A nanobody against a TIGR03086 family protein

The target is a TIGR03086 family protein from an Acidimicrobiia bacterium, possibly a single domain of it. The site is mostly helical, with neighboring loops and a little strand.

Target sequence: MDFAEMIERAAAHAEDVVKGIGPSQLDLPTPCKDWDVRALGNHLTGFLAFSAGAARRSEPEGGRDAPDFAGSDNWSEMFSEMASDLAAAWKADGALEGQTQFGEDLMDATAAASVTIEELVIHAWDLASATGQQYQADDDLTHVALQVVTGGQATENDRYGPPQHIDEDAPIFHKTLAMSGRAPDWKHLGPLTQGHD

Starting nanobody: QVKLEESGGGSVQAGGSLRLSCAASGHTILMYIVGWFRQVPGKEREGVARINPLLNKTWYADSVRDRFTISQDNAKNTVYLQMNSLKLEDTAIYYCTLADPATIKYLDEFDVWGQGTQVTVSS

Folding the sequences together gives this model.
């Protein structure tokens, strides 16, 4: 697996979703029931800096009280710059070696990279669904996200809602959403949604 | 098709150590949950240890905690079970197993099983 290339590609896909969000959509609900588009957009944007810091073994800056990125006129440009920086951080020599402090957890760098891919994939879908855009992750990105979600569900967790029922022949991306507590057919007037990082 | 090849079983005196290996071929172990089960003839199989190789997250049964260590070598597509301080009650057939998260049943359903390797602990 080339985790650095996967992060770059997942970040580029998330960037495309962010470019498709207009200011009038910031108050729309998302599949993350505690977050509207603004709140989720701010979380994901701040997460880019947080993960880049983990790749560099620097003090994590993301995942704390972030600025209102989504409320600013240049959100898309900021997201693009931070996505480029994220990709560069994980491509740097030593980024994928050893362990890193990832929030409160000391984890293998490859585990942190895997969580980064899952955050990008799942929340890009959340934002796309909330804003009327289409999104589906590539199969390799989806397999990583599924393993991360499965690992979270294996322990008592507050990251995901209960897994949702889904047909055995459903696409793997929809199975991954269901395992994360999401309904793959979610609409902003729609039913149960759960989970975020 | 994933195939599992177990090795490292054998006989050892109580207090001794053994290391079991499970080499996977066909698919990377990073996409599976890998486990070790054991069975004493006439009894049900019991889970011993498991690992999510992508996250390096492990679980152990209470009966083996602090004596057994599950680990991985992704370059060799292999999972290990280091068994230390072996006891008579550790005598069993040990099986390496895989669970595919995409097949829905949580972490308690393992789809692929090795042929098993005998571990015998004597006094």
């Amino acid at each position: 697996m080339d985790f650095a290339e996967m992060i770059e590609r997942a970040a580029a896909h998330a960037e495309d979703v962010v470019k498709g969000i207009g200011p009038s959509q910031l108050d729309l609900p998302t599949p993350c029931k505690d977050w509207d588009v603004r709140a989720l957009g701010n979380h994901l944007t701040g997460f880019l800096a947080f993960s880049a810091g983990a790749a560099r073994r620097s003090e994590p800056e993301g995942g704390r009280d972030a600025p209102d990125f989504a409320g600013s006129d240049n959100w898309s440009e900021m997201f693009s710059e931070m996505a480029s920086d994220l990709a560069a951080a994980w491509k740097a020599d030593g980024a994928l070696e050893g362990q890193t402090q990832f929030g409160e957890d000391l984890m293998d760098a490859t585990a942190a990279a895997s969580v980064t891919i899952e955050e990008l994939v799942i929340h890009a879908w959340d934002l796309a669904s909330a804003t009327g855009q289409q999104y589906q992750a590539d199969d390799d990105l989806t397999h990583v996200a599924l393993q991360v979600v499965t690992g979270g569900q294996a322990t008592e967790n507050d990251r995901y809602g209960p897994p949702q029922h889904i047909d055995e022949d459903a696409p793997i991306f929809h199975k991954t959403l269901a395992m994360s507590g999401r309904a793959p057919d979610w609409k902003h007037l729609g039913p149960l949604t759960q989970g975020h990082d | 098709q994933v195939k599992l090849e177990e090795s490292g079983g054998g006989s050892v005196q109580a207090g001794g150590s053994l290391r079991l290996s499970c080499a996977a071929s066909g698919h990377t172990i990073l996409m599976y949950i890998v486990g070790w089960f054991r069975q004493v003839p006439g009894k049900e199989r019991e889970g011993v240890a498991r690992i999510n190789p992508l996250l390096n997250k492990t679980w152990y049964a209470d009966s083996v905690r602090d004596r057994f260590t599950i680990s991985q070598d992704n370059a060799k597509n292999t999972v290990y079970l280091q068994m230390n301080s072996l006891k008579l009650e550790d005598t069993a057939i040990y099986y390496c197993t895989l669970a595919d998260p995409a097949t829905i049943k949580y972490l308690d359903e393992f789809d692929v099983w090795g042929q098993g390797t005998q571990v015998t602990v004597s006094s």

All structures and binding effects here are computed, and none has been measured. Numbering is sequential along each chain rather than by an antibody scheme. Each variant is built on and compared with the template, the best design so far.

The first variant makes the CDR3 substitutions Asp100Glu, Pro101Val and Ala102Val. Asp100 has no lasting contact, Pro101 rests on target Leu146, and Ala102 meets target Ile172 and Lys175. The result is a large predicted loss, with no reliable binding mode. Trading proline and alanine for branched residues may distort the loop.

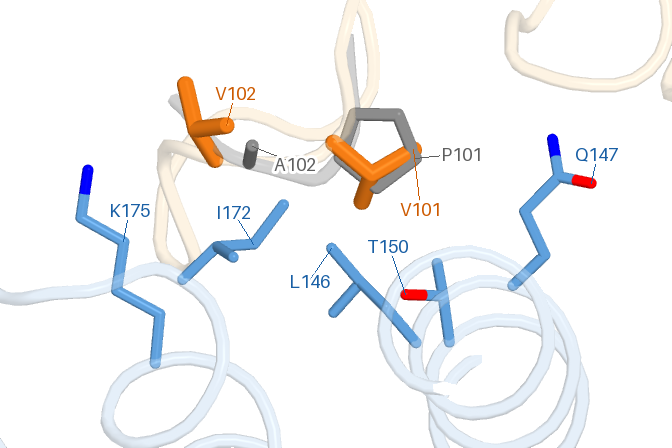
Pro101Val and Ala102Val near target Leu146, Ile172 and Lys175, with old side chains gray, new ones orange and target residues blue. Only one of the repeated predictions is pictured each time, with dashes for its possible hydrogen bonds; the text counts only contacts that most of the models share.

Met31Leu changes a CDR1 residue lying against target Met1 and His143, and Ala102Ser alters the contact with target Ile172 and Lys175. The pair outperforms in silico and becomes the template. Both positions keep their partners, while binder Ile33 reaches target Thr150. Subtly improved fit is plausible, but neither substitution is isolated.

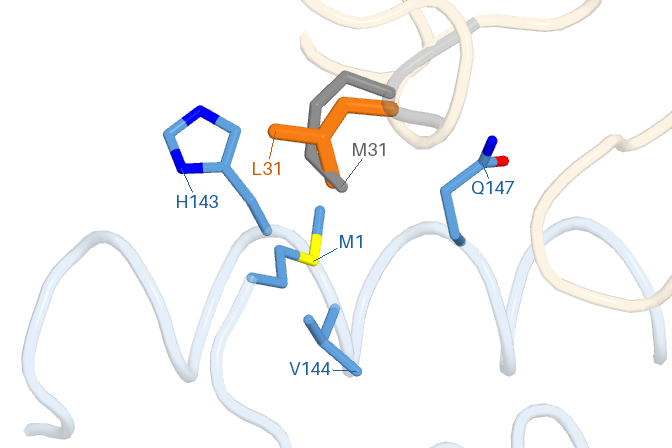
Met31Leu beside target Met1 and His143.

In CDR2, Leu54Ile and Asn56His replace a leucine nestled among target Phe3, Ser114, Val144 and Gln147 and an asparagine grazing target Asp108. Predicted binding is about level, so the template stays. Ile54 keeps those partners and His56 hydrogen-bonds to target Asp108 and Thr110, but lost packing at binder positions 33, 55 and 107 may offset this.

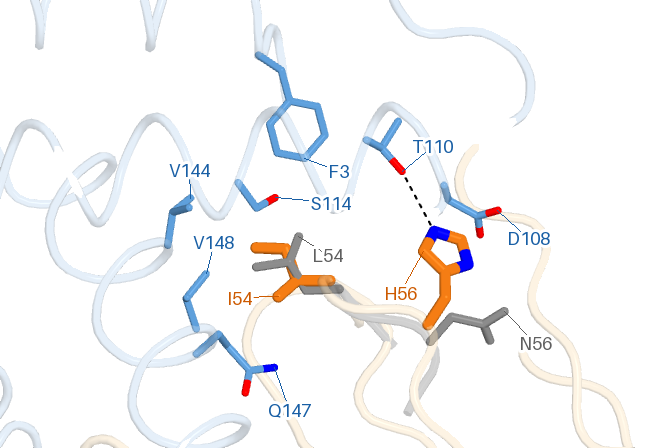
Leu54Ile and Asn56His near target Phe3, Asp108 and Thr110.

Next come Tyr32Asp, Leu55Val and Leu107Glu. Tyr32 bonds through its backbone to target Gln147, Leu55 covers target Ala111 and Val148, and Leu107 lies along target Thr150, Gln153 and Ala154. This variant underperforms in silico. Asp32 keeps the bond, but Val55 misses Ala111, Glu107 disengages and binder Ser102 loses its contacts. Reduced nonpolar coverage is a likely cost.

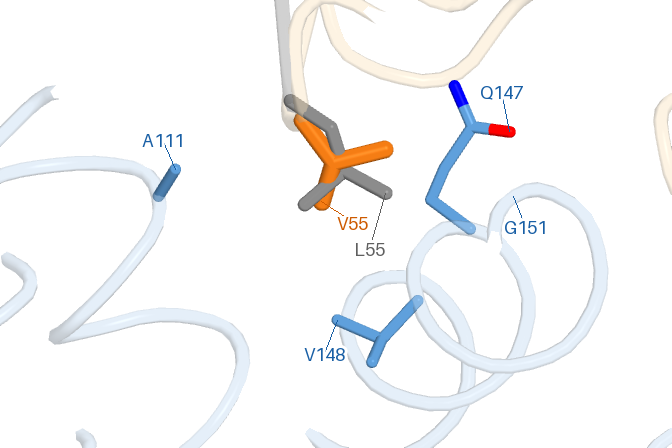
Leu55Val beside target Ala111 and Val148.

Tyr32Ile, Asn52Asp and Leu54Ser all involve residues touching target Gln147, the first two through hydrogen bonds. A large predicted loss follows, and no convincing complex forms. Aspartate cannot donate asparagine's hydrogen bond to the target backbone, and serine probably leaves the patch by target Phe3 uncovered.

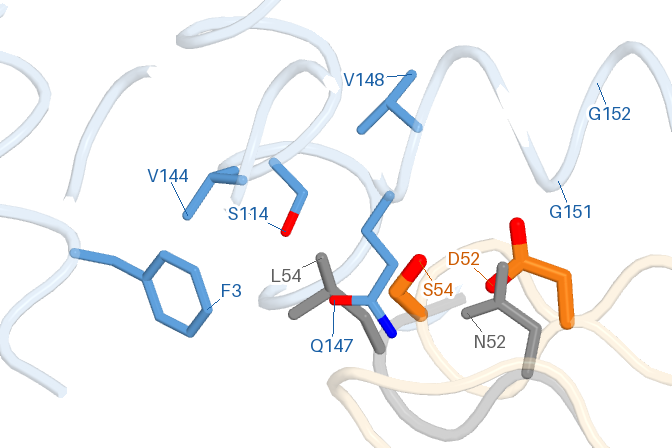
Leu54Ser and Asn52Asp near target Phe3 and Gln147.

Tyr32Phe, Ser102Asn and Leu107Pro alter residues contacting target Gln147, Ile172 and Lys175, and the Thr150 region, respectively. In silico the combination underperforms badly, without a dependable placement. Asparagine may crowd position 102, or proline may bend CDR3 unfavorably.

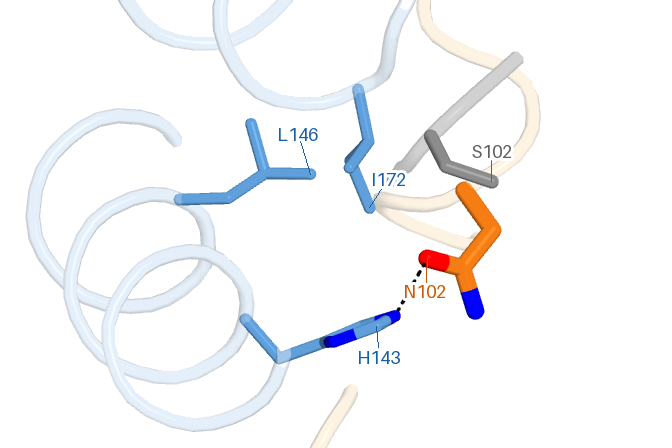
Ser102Asn near target Leu146 and Ile172.

Leu31Gly and Leu55Arg replace the leucines on target Met1 and His143 and on Ala111 and Val148, while Ile104Arg changes a residue with no stable partner. The predicted loss is large and the binding mode unresolved. Glycine offers nothing to pack, and arginine at 55 would bring charge to a nonpolar patch.

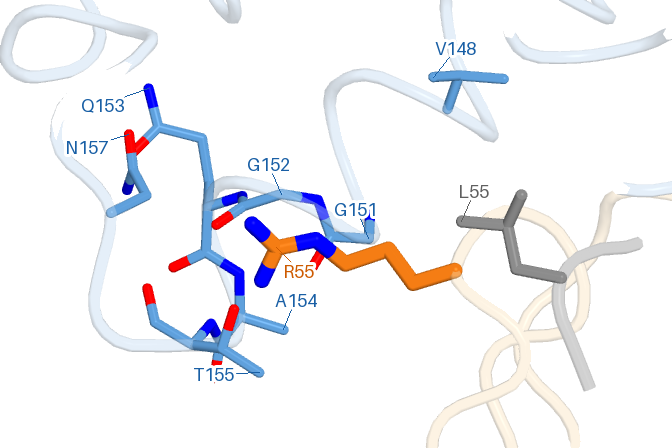
Leu55Arg, overlaid on the template's pose, near target Val148 and Gly151.

Another variant combines Leu54Tyr, at the target Phe3 patch, with Ser102Trp, by target Ile172, and Leu107Ser, by target Ala154. It underperforms severely in silico and finds no credible position. The aromatic rings may be too large for their sites.

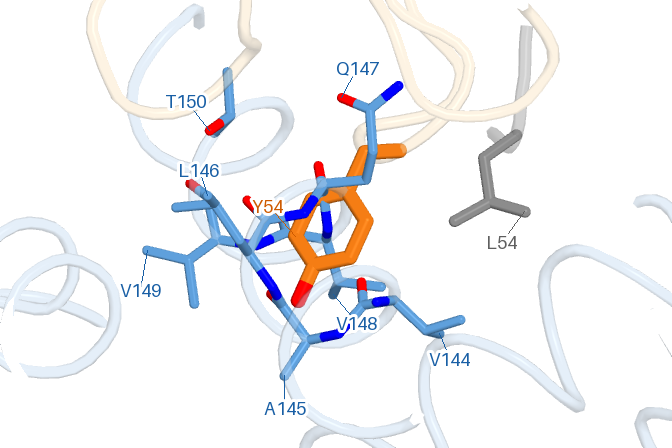
Leu54Tyr, overlaid on the template's pose, near target Val144 and Gln147.

Leu55Met changes the residue over target Ala111 and Val148, while Thr103Ser and Ile104Gln change residues without persistent contacts. Together they give a predicted gain and are carried forward. Met55 keeps both partners, Gln104 makes a backbone hydrogen bond with target Glu168, and binder Tyr106 reaches target Thr150. Broader CDR3 engagement may outweigh contacts lost at binder positions 33, 102 and 107.

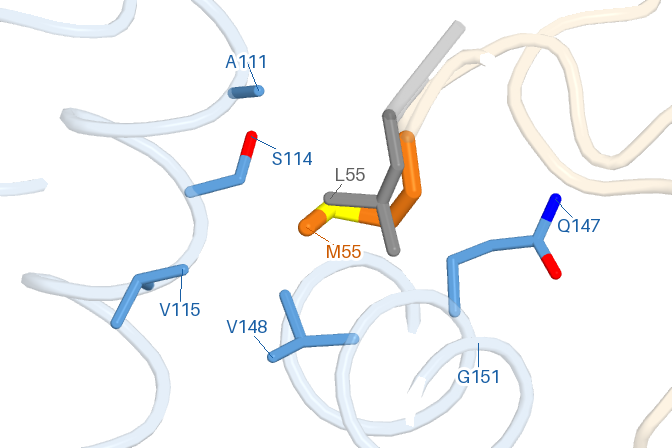
Leu55Met beside target Ala111 and Val148.

Ile33Phe and Ser102Val replace residues only brushing the target, around Thr150 and Ile172 respectively, and Tyr106Phe alters one resting on target Thr150 and Met179. The outcome is a large predicted loss. Phe33 and Val102 gain packing, but Phe106 disengages and binder Gln104 loses its bond, suggesting that CDR3 shifts out of place.

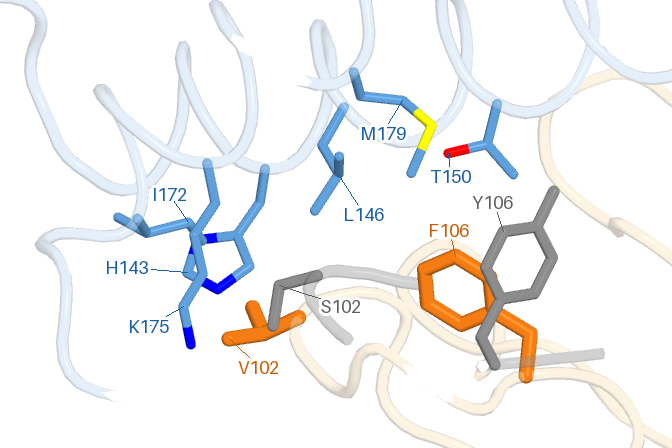
Ser102Val and Tyr106Phe near target Thr150, Ile172 and Met179.

Leu31Ser, Asn56Tyr and Ser103Tyr change the contact with target Met1 and His143 and the light touches on target Asp108 and on Glu168 and Met179. The variant underperforms by a wide margin in silico. Tyr56 lies against Asp108, but Ser31 abandons both partners and binder Gln104 and Tyr106 lose contacts. Serine seems too small to do leucine's job.

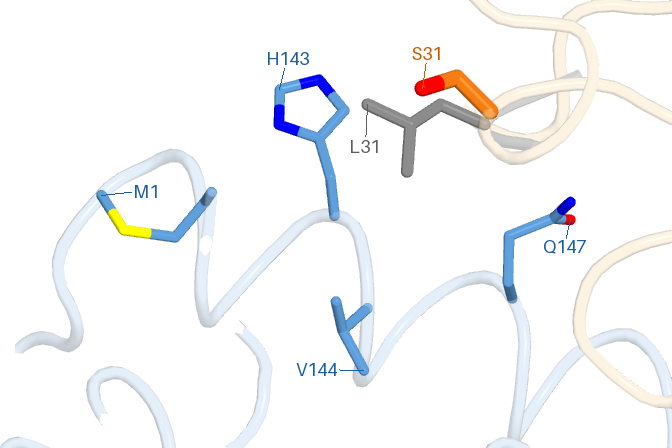
Leu31Ser near target Met1 and His143.

Leu30Val, Ile33Pro and Met55Thr follow. Leu30 touches target Met1 and Gln147, Ile33 skims target Gln147 and Thr150, and Met55 spans target Ala111 and Val148. Again the predicted loss is large, with no trustworthy complex. Shorter side chains may fall short of their partners, and proline may strain the backbone.

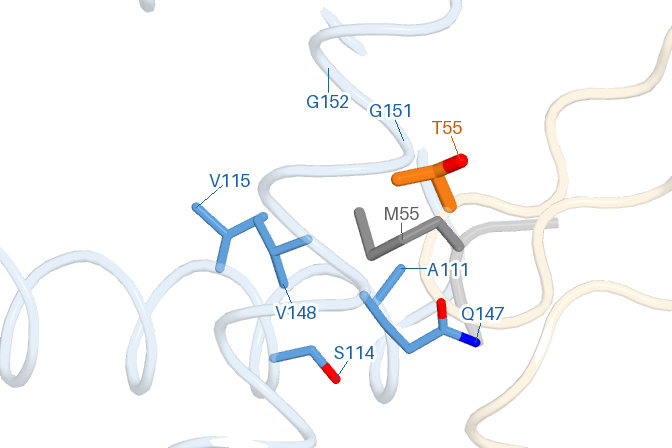
Met55Thr, overlaid on the template's pose, near target Ala111 and Val148.

Leu31Met restores the original residue by target Met1 and His143. With it come Asn52Gln, at the hydrogen bond to target Gln147's backbone, and Pro53Asp, at a glancing contact with that glutamine. This set underperforms heavily in silico. Met31 and Gln52 both bond to Gln147, yet binder Tyr32 loses its own bond and Leu54 leaves target Val144. Removing proline or lengthening residue 52 may disturb CDR2.

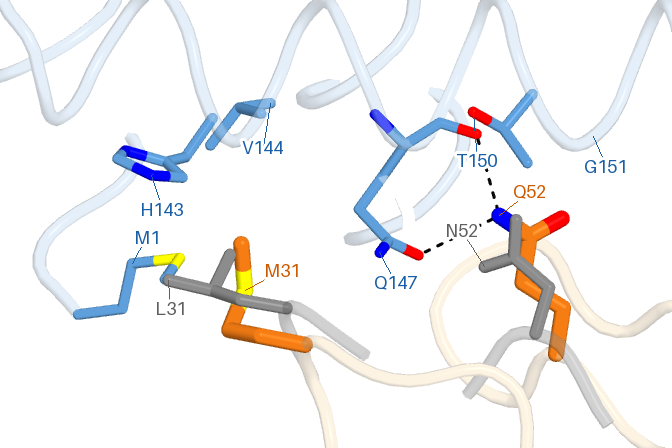
Leu31Met and Asn52Gln near target His143 and Gln147.

Pro53Ile and Ser103Thr change residues with marginal contacts, at target Gln147 and at Glu168 and Met179, while Leu54Phe enlarges the one against target Phe3. A large predicted loss results, with placement uncertain. Threonine at 103 was tolerated earlier, so altered CDR2 shape or crowding is likelier.

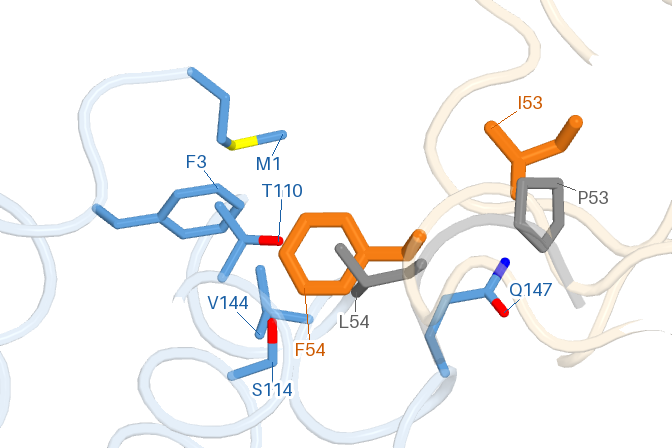
Leu54Phe and Pro53Ile near target Phe3 and Gln147.

Asn52Arg, Leu54Ile and Ser102His affect the bond to target Gln147, the target Phe3 patch and a light contact around target Ile172. The trio underperforms sharply in silico, yielding no settled complex. Since Ile54 was tolerated before, the bulkier residues at 52 and 102 are the stronger suspects.

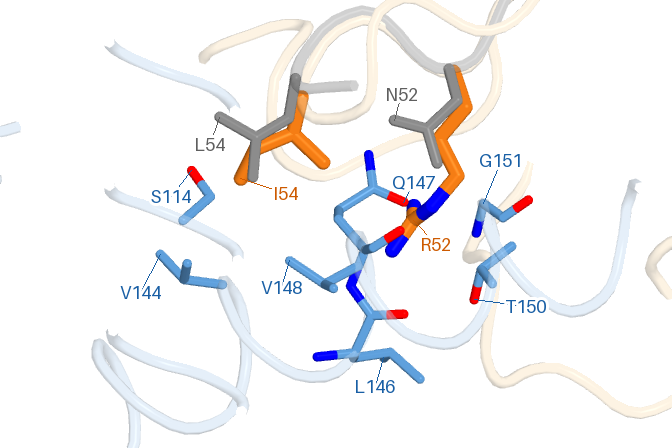
Leu54Ile and Asn52Arg, overlaid on the template's pose, near target Val144 and Gln147.

Leu31Phe, at target Met1 and His143, is combined with Leu54Ile, by target Phe3, and Asn56His, at the edge of target Asp108. This brings a predicted gain and a new template. Phe31 keeps its partners, Ile54 retains Phe3 and Gln147, and His56 bonds to Asp108. Binder Met55 adds target Val115 and binder Lys57 bonds to target Gly151's backbone, though binder Gln104 releases target Glu168. The CDR2 pair was neutral earlier, which hints that Phe31's broader surface helps, but the template has changed since.

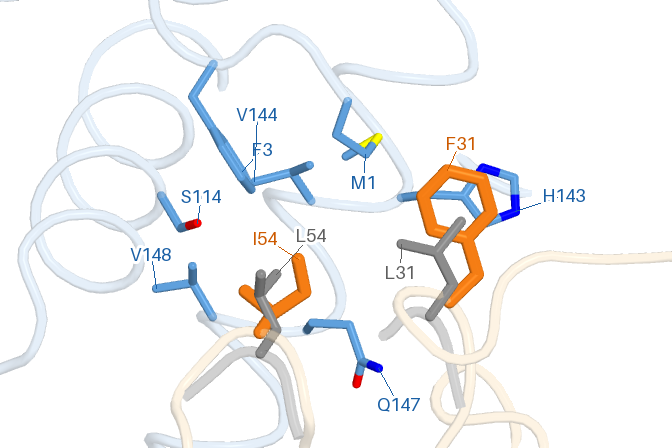
Leu54Ile and Leu31Phe near target Met1, Phe3 and His143.

Phe31Ser, Ile33Asn and Lys57His replace the ring on target Met1 and His143, a faint contact near target Thr150, and the lysine engaging target Gly151 and Thr155. The predicted loss is large. Ser31 hardly reaches the target, His57 packs without the hydrogen bond, and binder Pro101 leaves Thr150. Shortening residues 31 and 57 probably loosens the fit.

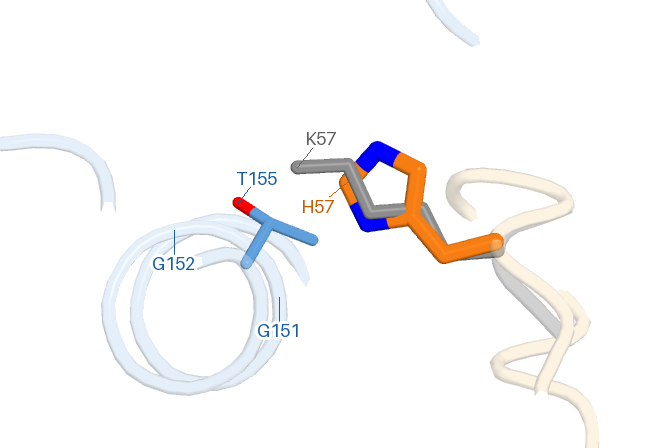
Lys57His beside target Gly151 and Thr155.

Leu30Glu, Asn52Tyr and Tyr106Val alter contacts with target Met1, Gln147 and Thr150, respectively. The variant underperforms greatly in silico and lacks a reliable binding mode. Glutamate is a poor partner for methionine, and tyrosine is unlikely to reproduce asparagine's close hydrogen bonding.

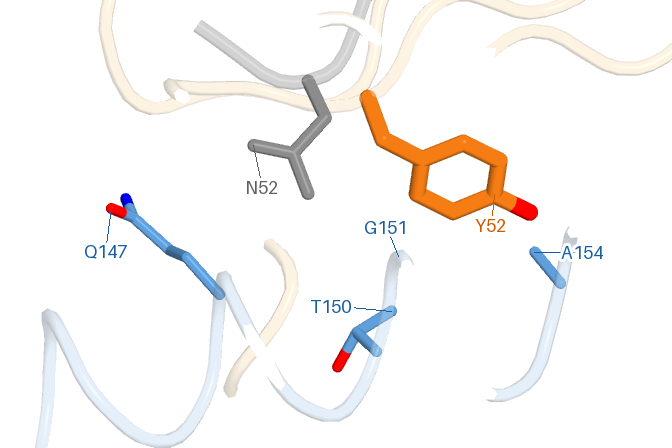
Asn52Tyr near target Gln147 and Gly151.

The best design carries Met31Phe, Leu54Ile, Leu55Met, Asn56His, Ala102Ser, Thr103Ser and Ile104Gln. It far outperforms the starting nanobody in silico, and its interface is modelled with confidence.

Final nanobody: QVKLEESGGGSVQAGGSLRLSCAASGHTILFYIVGWFRQVPGKEREGVARINPIMHKTWYADSVRDRFTISQDNAKNTVYLQMNSLKLEDTAIYYCTLADPSSQKYLDEFDVWGQGTQVTVSS

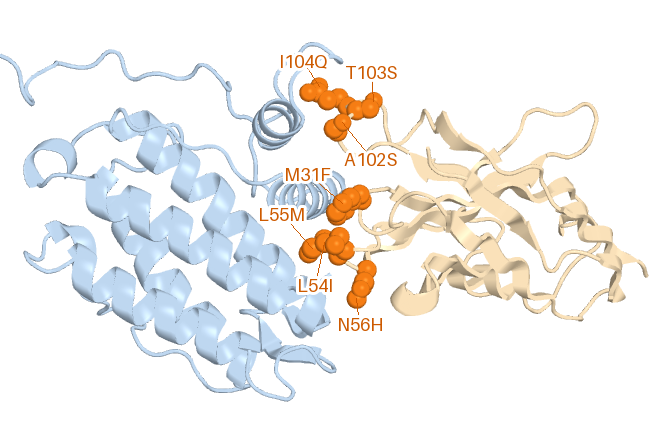
The final complex, with the target pale blue, the binder pale orange and side chains that differ from the start as orange spheres.

The predictions favor a binder centered on target Gln147, hydrogen-bonded by Asn52 and the backbones of Leu30 and Tyr32. Around it they favor nonpolar side chains: a sizeable one such as Phe31 on target Met1 and His143, leucine or isoleucine at 54 on target Phe3, and a long, flexible Met55 over target Ala111, Val115 and Val148. Polar partners suit the edges, with His56 at target Asp108 and Lys57 at target Gly151. In CDR3, Pro101 and Tyr106 cover target Thr150, a small Ser102 meets target Leu146 and Lys175, and Gln104 reaches target Pro163, Gln164 and Met179.

Because substitutions came in groups, the warnings are inferences. The predictions disfavor replacing Asn52 or Pro53, tiny residues at 31, serine or aromatic rings at 54, short or charged residues at 55, and anything larger than serine at 102.